The target is a bacterial DUF1330 domain-containing protein.

Target sequence: MTTPRPDNSHDAALKGYWIVFATINEPSRFGNYTSVAGPLIAAQGGRVLARGDVATVVEGAVPGRPYLIEFPSYAAAQACFNSADYQEAIALRDGVAQFQIVIVEGFVPPAASPR

Starting minibinder: MSLEEKLKELERIGERVYKRLKKKYPNAEITAGIYEFPFDPDDEGIYFVIRANGKIIFSLEIKNLENKSYEKYLQ

Computed backbone of the complex, before any changes:
């Protein structure tokens, strides 16, 4: 169920997101994964919004370097992950990096702020 | 090299590889495209990608232009 949105010209579907925590054990080999995965993700509309290059853990522990990847929809985010091409790409990070990924749907906050 | 010069070189190399792969696999649908996905802040995250029947068979990232590993596709 989509949330109601104001009557304006913005036709955006709710976005989908990969929230990724990555531990890169073999940095010299990580390029094998990224050279395949980057284009795959981009071709499915994925965009990196945060890469954890500046990140501070302010409470608790986190399982790795955080990334936030936005897709045009929750379905697109799921389809990218479940695609045969991406599933094959996972093997390229086996023994090189450990990822923990959750896929979430975004929301449009109620009219509390300007857009 | 400027980013513009790197892009021209990436396209030049990618087009050469594309031509060879299209010849090598005449019964496959070979397509090429440029994609942007910057995993690392030190990288432009720009890739020349070649697909065969939708599956990626070649990807060259712009930061790796000086790494001649793509030359195996030109033989």
């Amino acid at each position: 169920m989509t949330t109601p949105r104001p009557d304006n010209s913005h036709d955006a579907a709710l976005k989908g997101y990969w929230i990724v925590f990555a531990t890169i054990n073999e940095p010299s080999r990580f390029g094998n994964y990224t050279s395949v995965a980057g284009p795959l993700i981009a071709a499915q509309g994925g965009r990196v919004l945060a890469r954890g290059d500046v990140a501070t853990v302010v409470e608790g522990a986190v399982p790795g370097r955080p990334y936030l990847i936005e897709f045009p929809s929750y379905a697109a985010a799921q389809a990218c992950f479940n695609s045969a091409d991406y599933q094959e790409a996972i093997a390229l990070r086996d023994g090189v990096a450990q990822f923990q990924i959750v896929i979430v749907e975004g929301f449009v906050p109620p009219a509390a702020s300007p857009r | 090299m400027s980013l513009e010069e790197k892009l021209k070189e990436l396209e030049r190399i990618g087009e050469r590889v594309y031509k060879r792969l299209k010849k090598k696999y005449p019964n496959a649908e070979i397509t090429a495209g440029i994609y942007e996905f910057p995993f690392d802040p030190d990288d432009e995250g720009i890739y020349f990608v070649i697909r065969a029947n939708g599956k990626i068979i070649f990807s060259l990232e712009i930061k790796n232009l000086e790494n001649k590993s793509y030359e195996k596709y030109l033989q």

Every structure here is a prediction, and everything said about binding is inferred from those predictions rather than measured.

## Design 1: alanine at 47

Replacing Y with A at binder position 47 is predicted to diminish binding. The tyrosine, on the binder's second strand, rests against target S35 and P39. Alanine probably cannot reach them, and the binder finds no reliable placement. The starting sequence remains the template, the best design so far and the basis for new replacements.

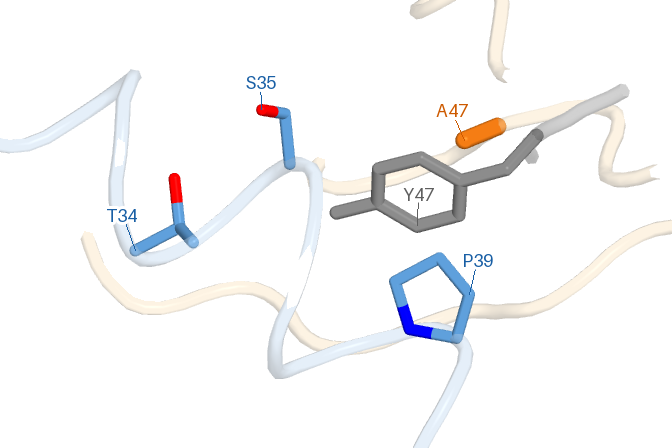
Y (gray) to A (orange) at binder position 47, with target T34, S35 and P39 in blue. Dashes in these pictures mark polar contacts in a single prediction; the text goes by what most predictions agree on, which may be fewer bonds.

## Design 2: glutamine at 47

Y to Q at position 47 also ranks lower, and the binding arrangement is again uncertain. Glutamine is longer than alanine and can hydrogen-bond, so what both lack may be a flat ring to lay against target P39.

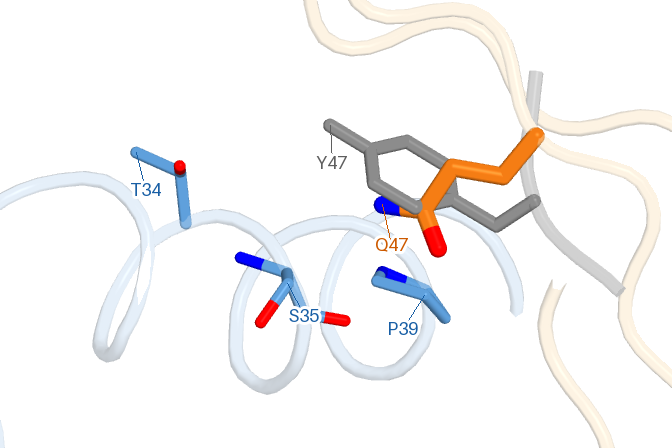
Y to Q at position 47, beside target T34, S35 and P39.

## Design 3: positions 35, 37 and 38

With Y to R at position 35, F to A at 37 and P to D at 38, the modelled interaction gets weaker. In the template, Y35 covers target A42 and A43, F37 nestles among target residues including I41, V48 and I69, and P38 makes a backbone hydrogen bond to target R51. The variant does not dock convincingly. Lost hydrophobic contact is a plausible cause, though no single replacement can be blamed.

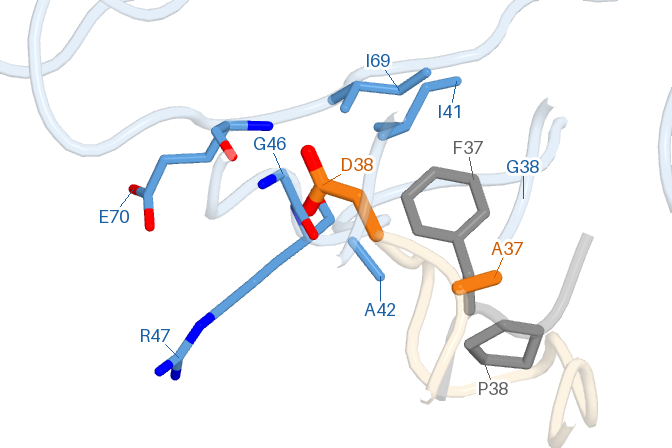
F to A at 37 and P to D at 38, overlaid on the template's pose near target I41, A42 and I69.

## Design 4: leucine at 30

I to L at position 30 is predicted to boost binding. Neither side chain, on the binder's first strand, keeps in touch with the target, so contacts do not explain the gain. L30 joins the template.

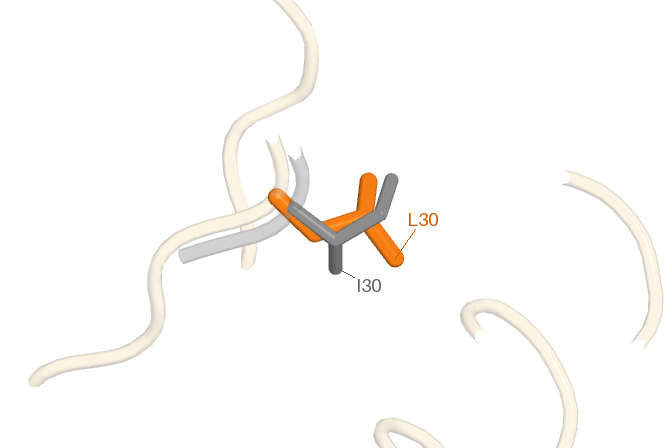
I to L at position 30, with the old binder overlaid on the new pose and no target residue near enough to draw.

## Design 5: positions 39, 41 and 61

This design combines F to W at position 39, P to L at 41 and E to D at 61, and it ranks higher. In the binder's loop, F39 was touching target Y67, whereas W39 lies along the target helix at Y33, T34, A37 and G38. P41 sat against target R51 and D53; L41 stays against D53 and adds a backbone hydrogen bond to it. Position 61 has no steady contact before or after.

Nearby, binder D40 gains a salt bridge with target R65, though it also approaches the negative charge of target D53. A better-seated loop may explain the gain, and all three replacements carry forward.

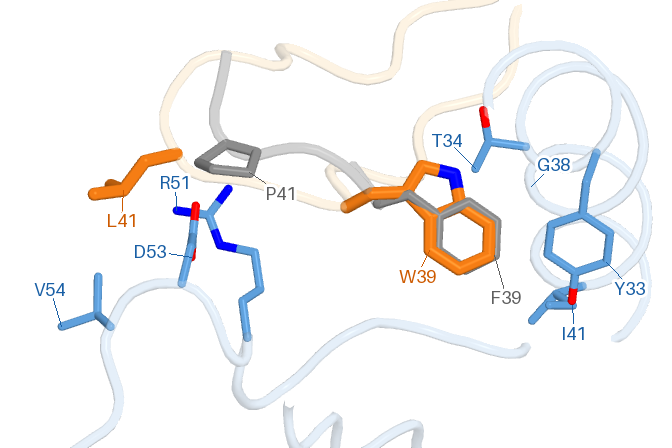
F to W at 39 and P to L at 41, with target Y33, T34, G38, R51 and D53.

## Design 6: positions 39 and 47

W to F at position 39 with Y to F at 47 weakens the modelled interaction. F39 retains target Y33, T34 and G38 but loses A37, while F47 keeps target S35 and P39 and trades T34 for G38. Hydrogen bonds from binder D40 to target Y67 and from binder L41 to target D53 also vanish. Staying aromatic seems to preserve the docking, with a looser fit.

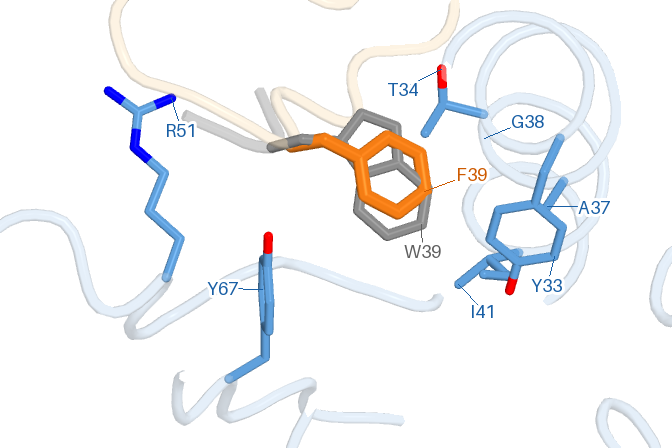
W to F at position 39, among target Y33, T34, A37 and G38.

## Design 7: positions 36, 38 and 39

Together, E to D at position 36, P to G at 38 and W to F at 39 rank far lower. Binder E36 only grazed target A42, but P38 bonded through the backbone to target R51, and W39 lay along the helix. No dependable complex emerges. Since F39 still docked in design 6, one suspect is the exchange of rigid proline for flexible glycine.

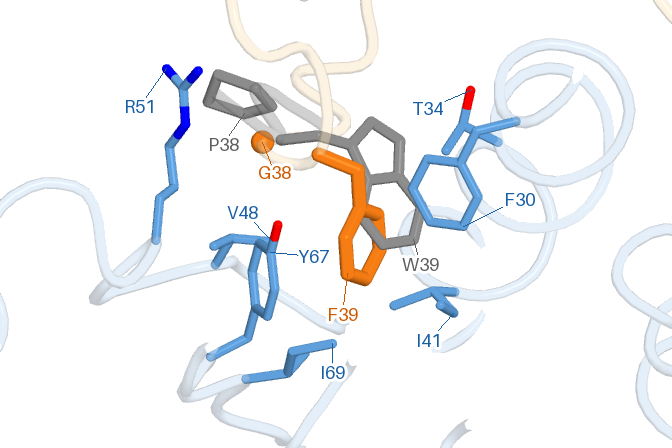
W to F at 39 and P to G at 38, near target T34, I41, R51 and Y67.

## Design 8: positions 35 and 41

Y to D at position 35 and L to W at 41 are predicted to diminish binding sharply. Y35 covered target P39, A42 and A43, and L41 held target D53; now the binder's placement is unclear. Aspartate may be a poor match for that nonpolar patch, tryptophan may crowd the loop, or both.

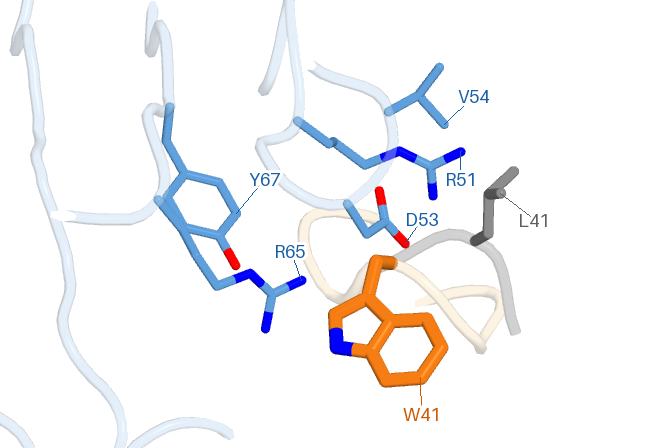
L to W at position 41, overlaid on the template's pose beside target R51, D53 and R65.

## Design 9: positions 39 and 41

After W to F at position 39 and L to D at 41, the modelled interaction gets much weaker. The binder still docks, with F39 again missing target A37. D41 keeps the backbone hydrogen bond to target D53 but puts one negative side chain beside another. That repulsion may be why the drop exceeds the one in design 6.

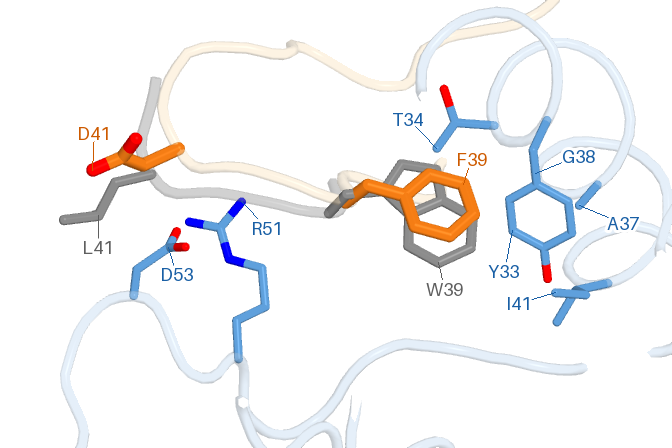
W to F at 39 and L to D at 41, with target Y33, A37, R51 and D53.

## Design 10: positions 37 and 39

Pairing F to D at position 37 with W to Y at 39 ranks far lower. F37 was tucked against target I41, V48 and I69, with W39 on the neighboring helix, and the variant has no settled binding mode. Burying a charge among hydrophobic residues is costly, which makes aspartate the likelier cause.

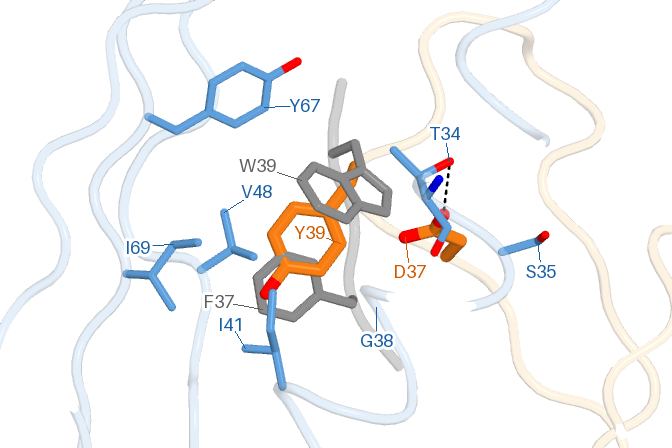
F to D at 37 and W to Y at 39, near target T34, I41, V48 and I69.

## Design 11: positions 35 and 59

With Y to I at position 35 and S to T at 59, the modelled interaction gets stronger. I35 keeps target A42 and A43 but leaves P39. On the third strand, T59 gives up serine's hydrogen bond to the backbone of target S35 and leans on that same proline, perhaps helped by its extra methyl group.

Binder D43 and Y47 gain hydrogen bonds to target T34, while binder D40 and L41 lose hydrogen bonds elsewhere. The grip appears to shift toward the helix. Both replacements enter the template.

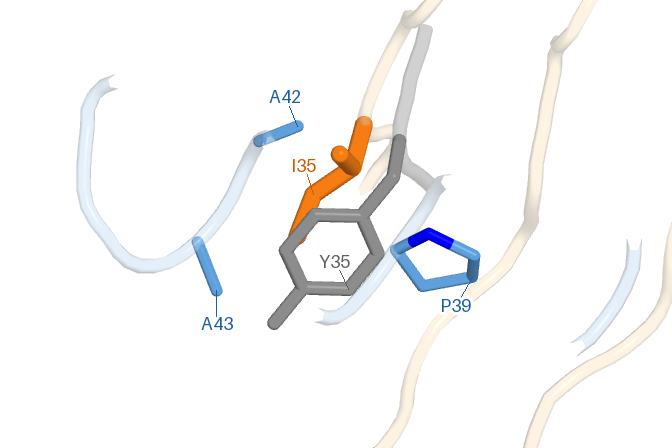
Y to I at position 35, beside target P39, A42 and A43.

## Design 12: positions 47 and 63

Y to N at position 47 plus K to Y at 63 is predicted to diminish binding greatly. Y47 spanned target S35, G38 and P39 and bonded to the backbone of T34, while K63 hydrogen-bonded to target G31, T34 and S35. The variant cannot be placed reliably, probably because both holds on the helix are disturbed at once.

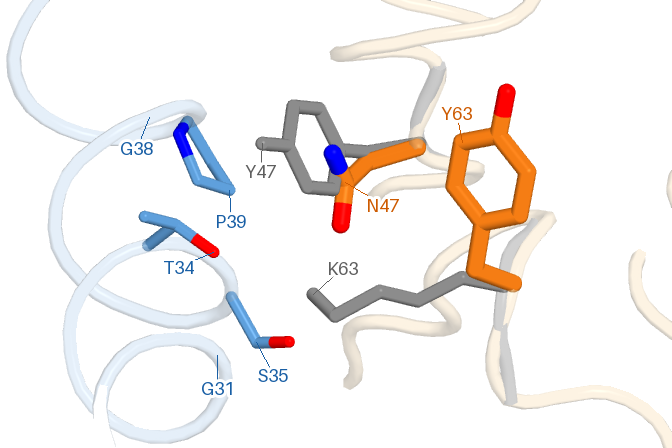
Y to N at 47 and K to Y at 63, overlaid on the template's pose along target G31, T34, S35 and P39.

## Design 13: positions 37 and 39 again

On the updated template, F to D at position 37 and W to Y at 39 again rank far lower. The original rings still occupied the target's I41 patch and adjacent helix, and docking is doubtful without them. The contacts gained in design 11 apparently cannot compensate.

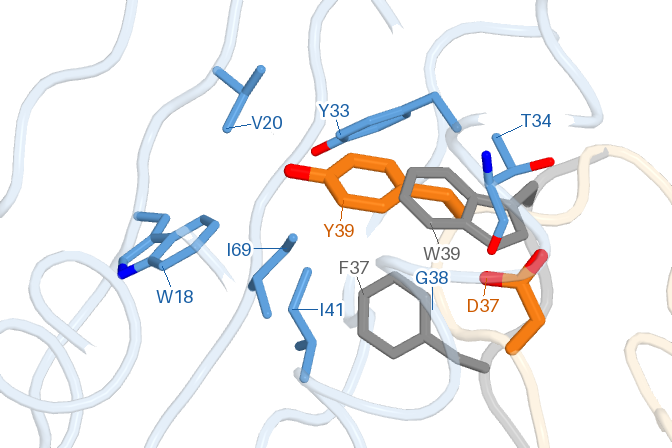
F to D at 37 and W to Y at 39, with target Y33, G38, I41 and I69.

## Design 14: phenylalanine at 61

D to F at position 61 makes the modelled interaction much weaker. Although D61 had no steady contact when it arrived, in this template it touches and hydrogen-bonds to target S35. Phenylalanine's side chain cannot make that bond and needs more room, either of which could explain why no clear complex forms.

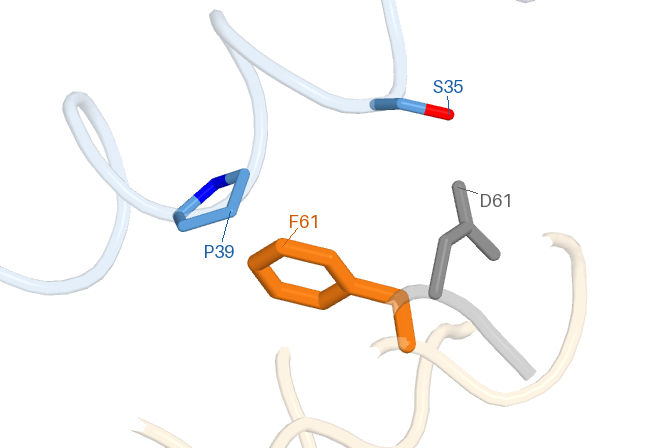
D to F at position 61, overlaid on the template's pose near target S35 and P39.

## Design 15: positions 59 and 61

The design with T to M at position 59 and D to H at 61 ranks far lower. T59 met target P39 and D61 met target S35, but their successors leave the binder's position unresolved. This strand may lie too close to the helix for larger side chains.

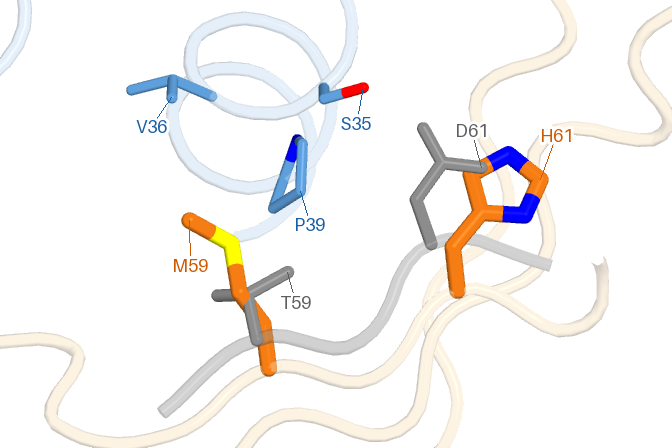
T to M at 59 and D to H at 61, beside target S35, V36 and P39.

## Design 16: positions 39 and 59

W to N at position 39 and T to F at 59 are predicted to diminish binding steeply. Asparagine offers little of the surface that tryptophan spread over target Y33, T34, A37 and G38, and phenylalanine adds bulk where threonine touched target P39. With no trustworthy docking to inspect, either could be responsible.

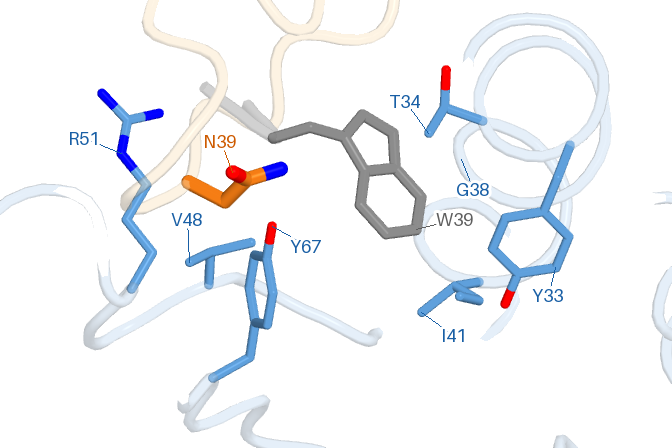
W to N at position 39, overlaid on the template's pose among target Y33, T34, G38 and Y67.

## Design 17: positions 35 and 41

I to M at position 35 and L to R at 41 are predicted to boost binding. M35 covers target A42 and A43, as isoleucine did. L41 had been only brushing target R51 and D53, and R41 restores the backbone hydrogen bond to D53. Its positive charge may suit that acidic neighbor, though no salt bridge appears.

The gain comes despite binder F37 losing target A42 and binder P38 losing its bond to target R51. Both replacements carry forward.

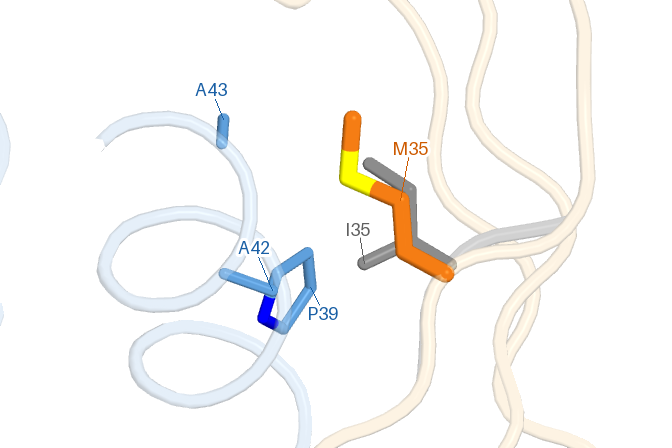
I to M at position 35, beside target P39, A42 and A43.

## Design 18: positions 37, 39 and 40

Combining F to I at position 37, W to F at 39 and D to A at 40 ranks far lower. Binder D40 made only glancing contact, but F37 filled the hydrophobic patch, and W39 reached the helix, target Y67 and, through a backbone hydrogen bond, target R65. Shrinking both large side chains plausibly accounts for the uncertain docking.

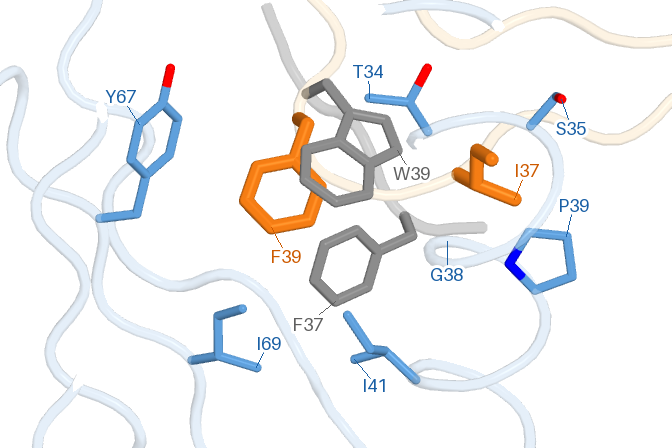
F to I at 37 and W to F at 39, near target G38, I41, Y67 and I69.

## Design 19: positions 61 and 63

With D to K at position 61 and K to R at 63, the modelled interaction gets much weaker. D61 and K63 both hydrogen-bonded to target S35, with K63 also reaching target G31 and T34. The variant lacks a well-defined placement. Two long, positive side chains may not reproduce the network made by an acid and a base.

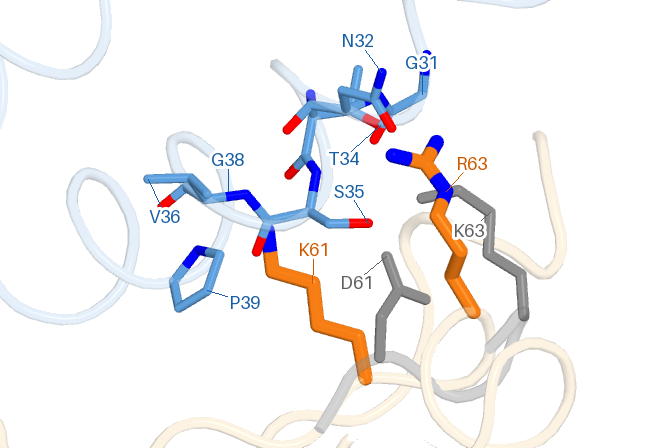
D to K at 61 and K to R at 63, overlaid on the template's pose by target G31, T34 and S35.

## What the predictions favor

Design 17 is the best overall, ranking far higher than the start. It differs from it by L30, M35, W39, R41, T59 and D61.

Final sequence: MSLEEKLKELERIGERVYKRLKKKYPNAELTAGIMEFPWDRDDEGIYFVIRANGKIIFTLDIKNLENKSYEKYLQ

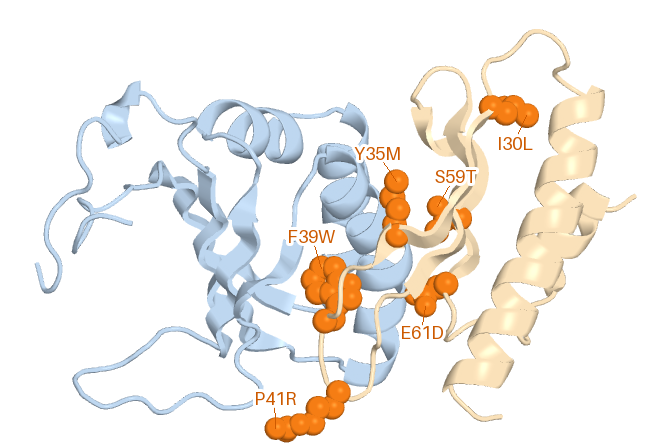
The final complex, with the target in pale blue, the binder in pale orange and side chains changed from the start as orange spheres.

The predictions favor a binder that lays its strands across the target helix around S35 and P39 and reaches beside it with an aromatic loop. Binder F37 occupies the hydrophobic patch of target I41, V48 and I69, binder W39 spans the helix and target Y67, and binder Y47 covers target P39 while bonding to the T34 backbone. Of these rings, only Y47 is tested alone, but every design that removes F37 or W39 also ranks lower.

Around them, the preferred binder has a nonpolar side chain at 35 facing target A42 and A43, a compact threonine at 59, and D61 and K63 for hydrogen bonds around target S35. Arginine at 41 appears to suit target D53, though it shares its credit with M35. Leucine at 30 helps for reasons the contacts do not reveal.

The predictions argue against smaller side chains at 37, 39 and 47, and against bulky ones at 59 and 61. They also disfavor designs that put aspartate on the nonpolar surfaces facing 35 and 37, or at 41 beside the target's own aspartate.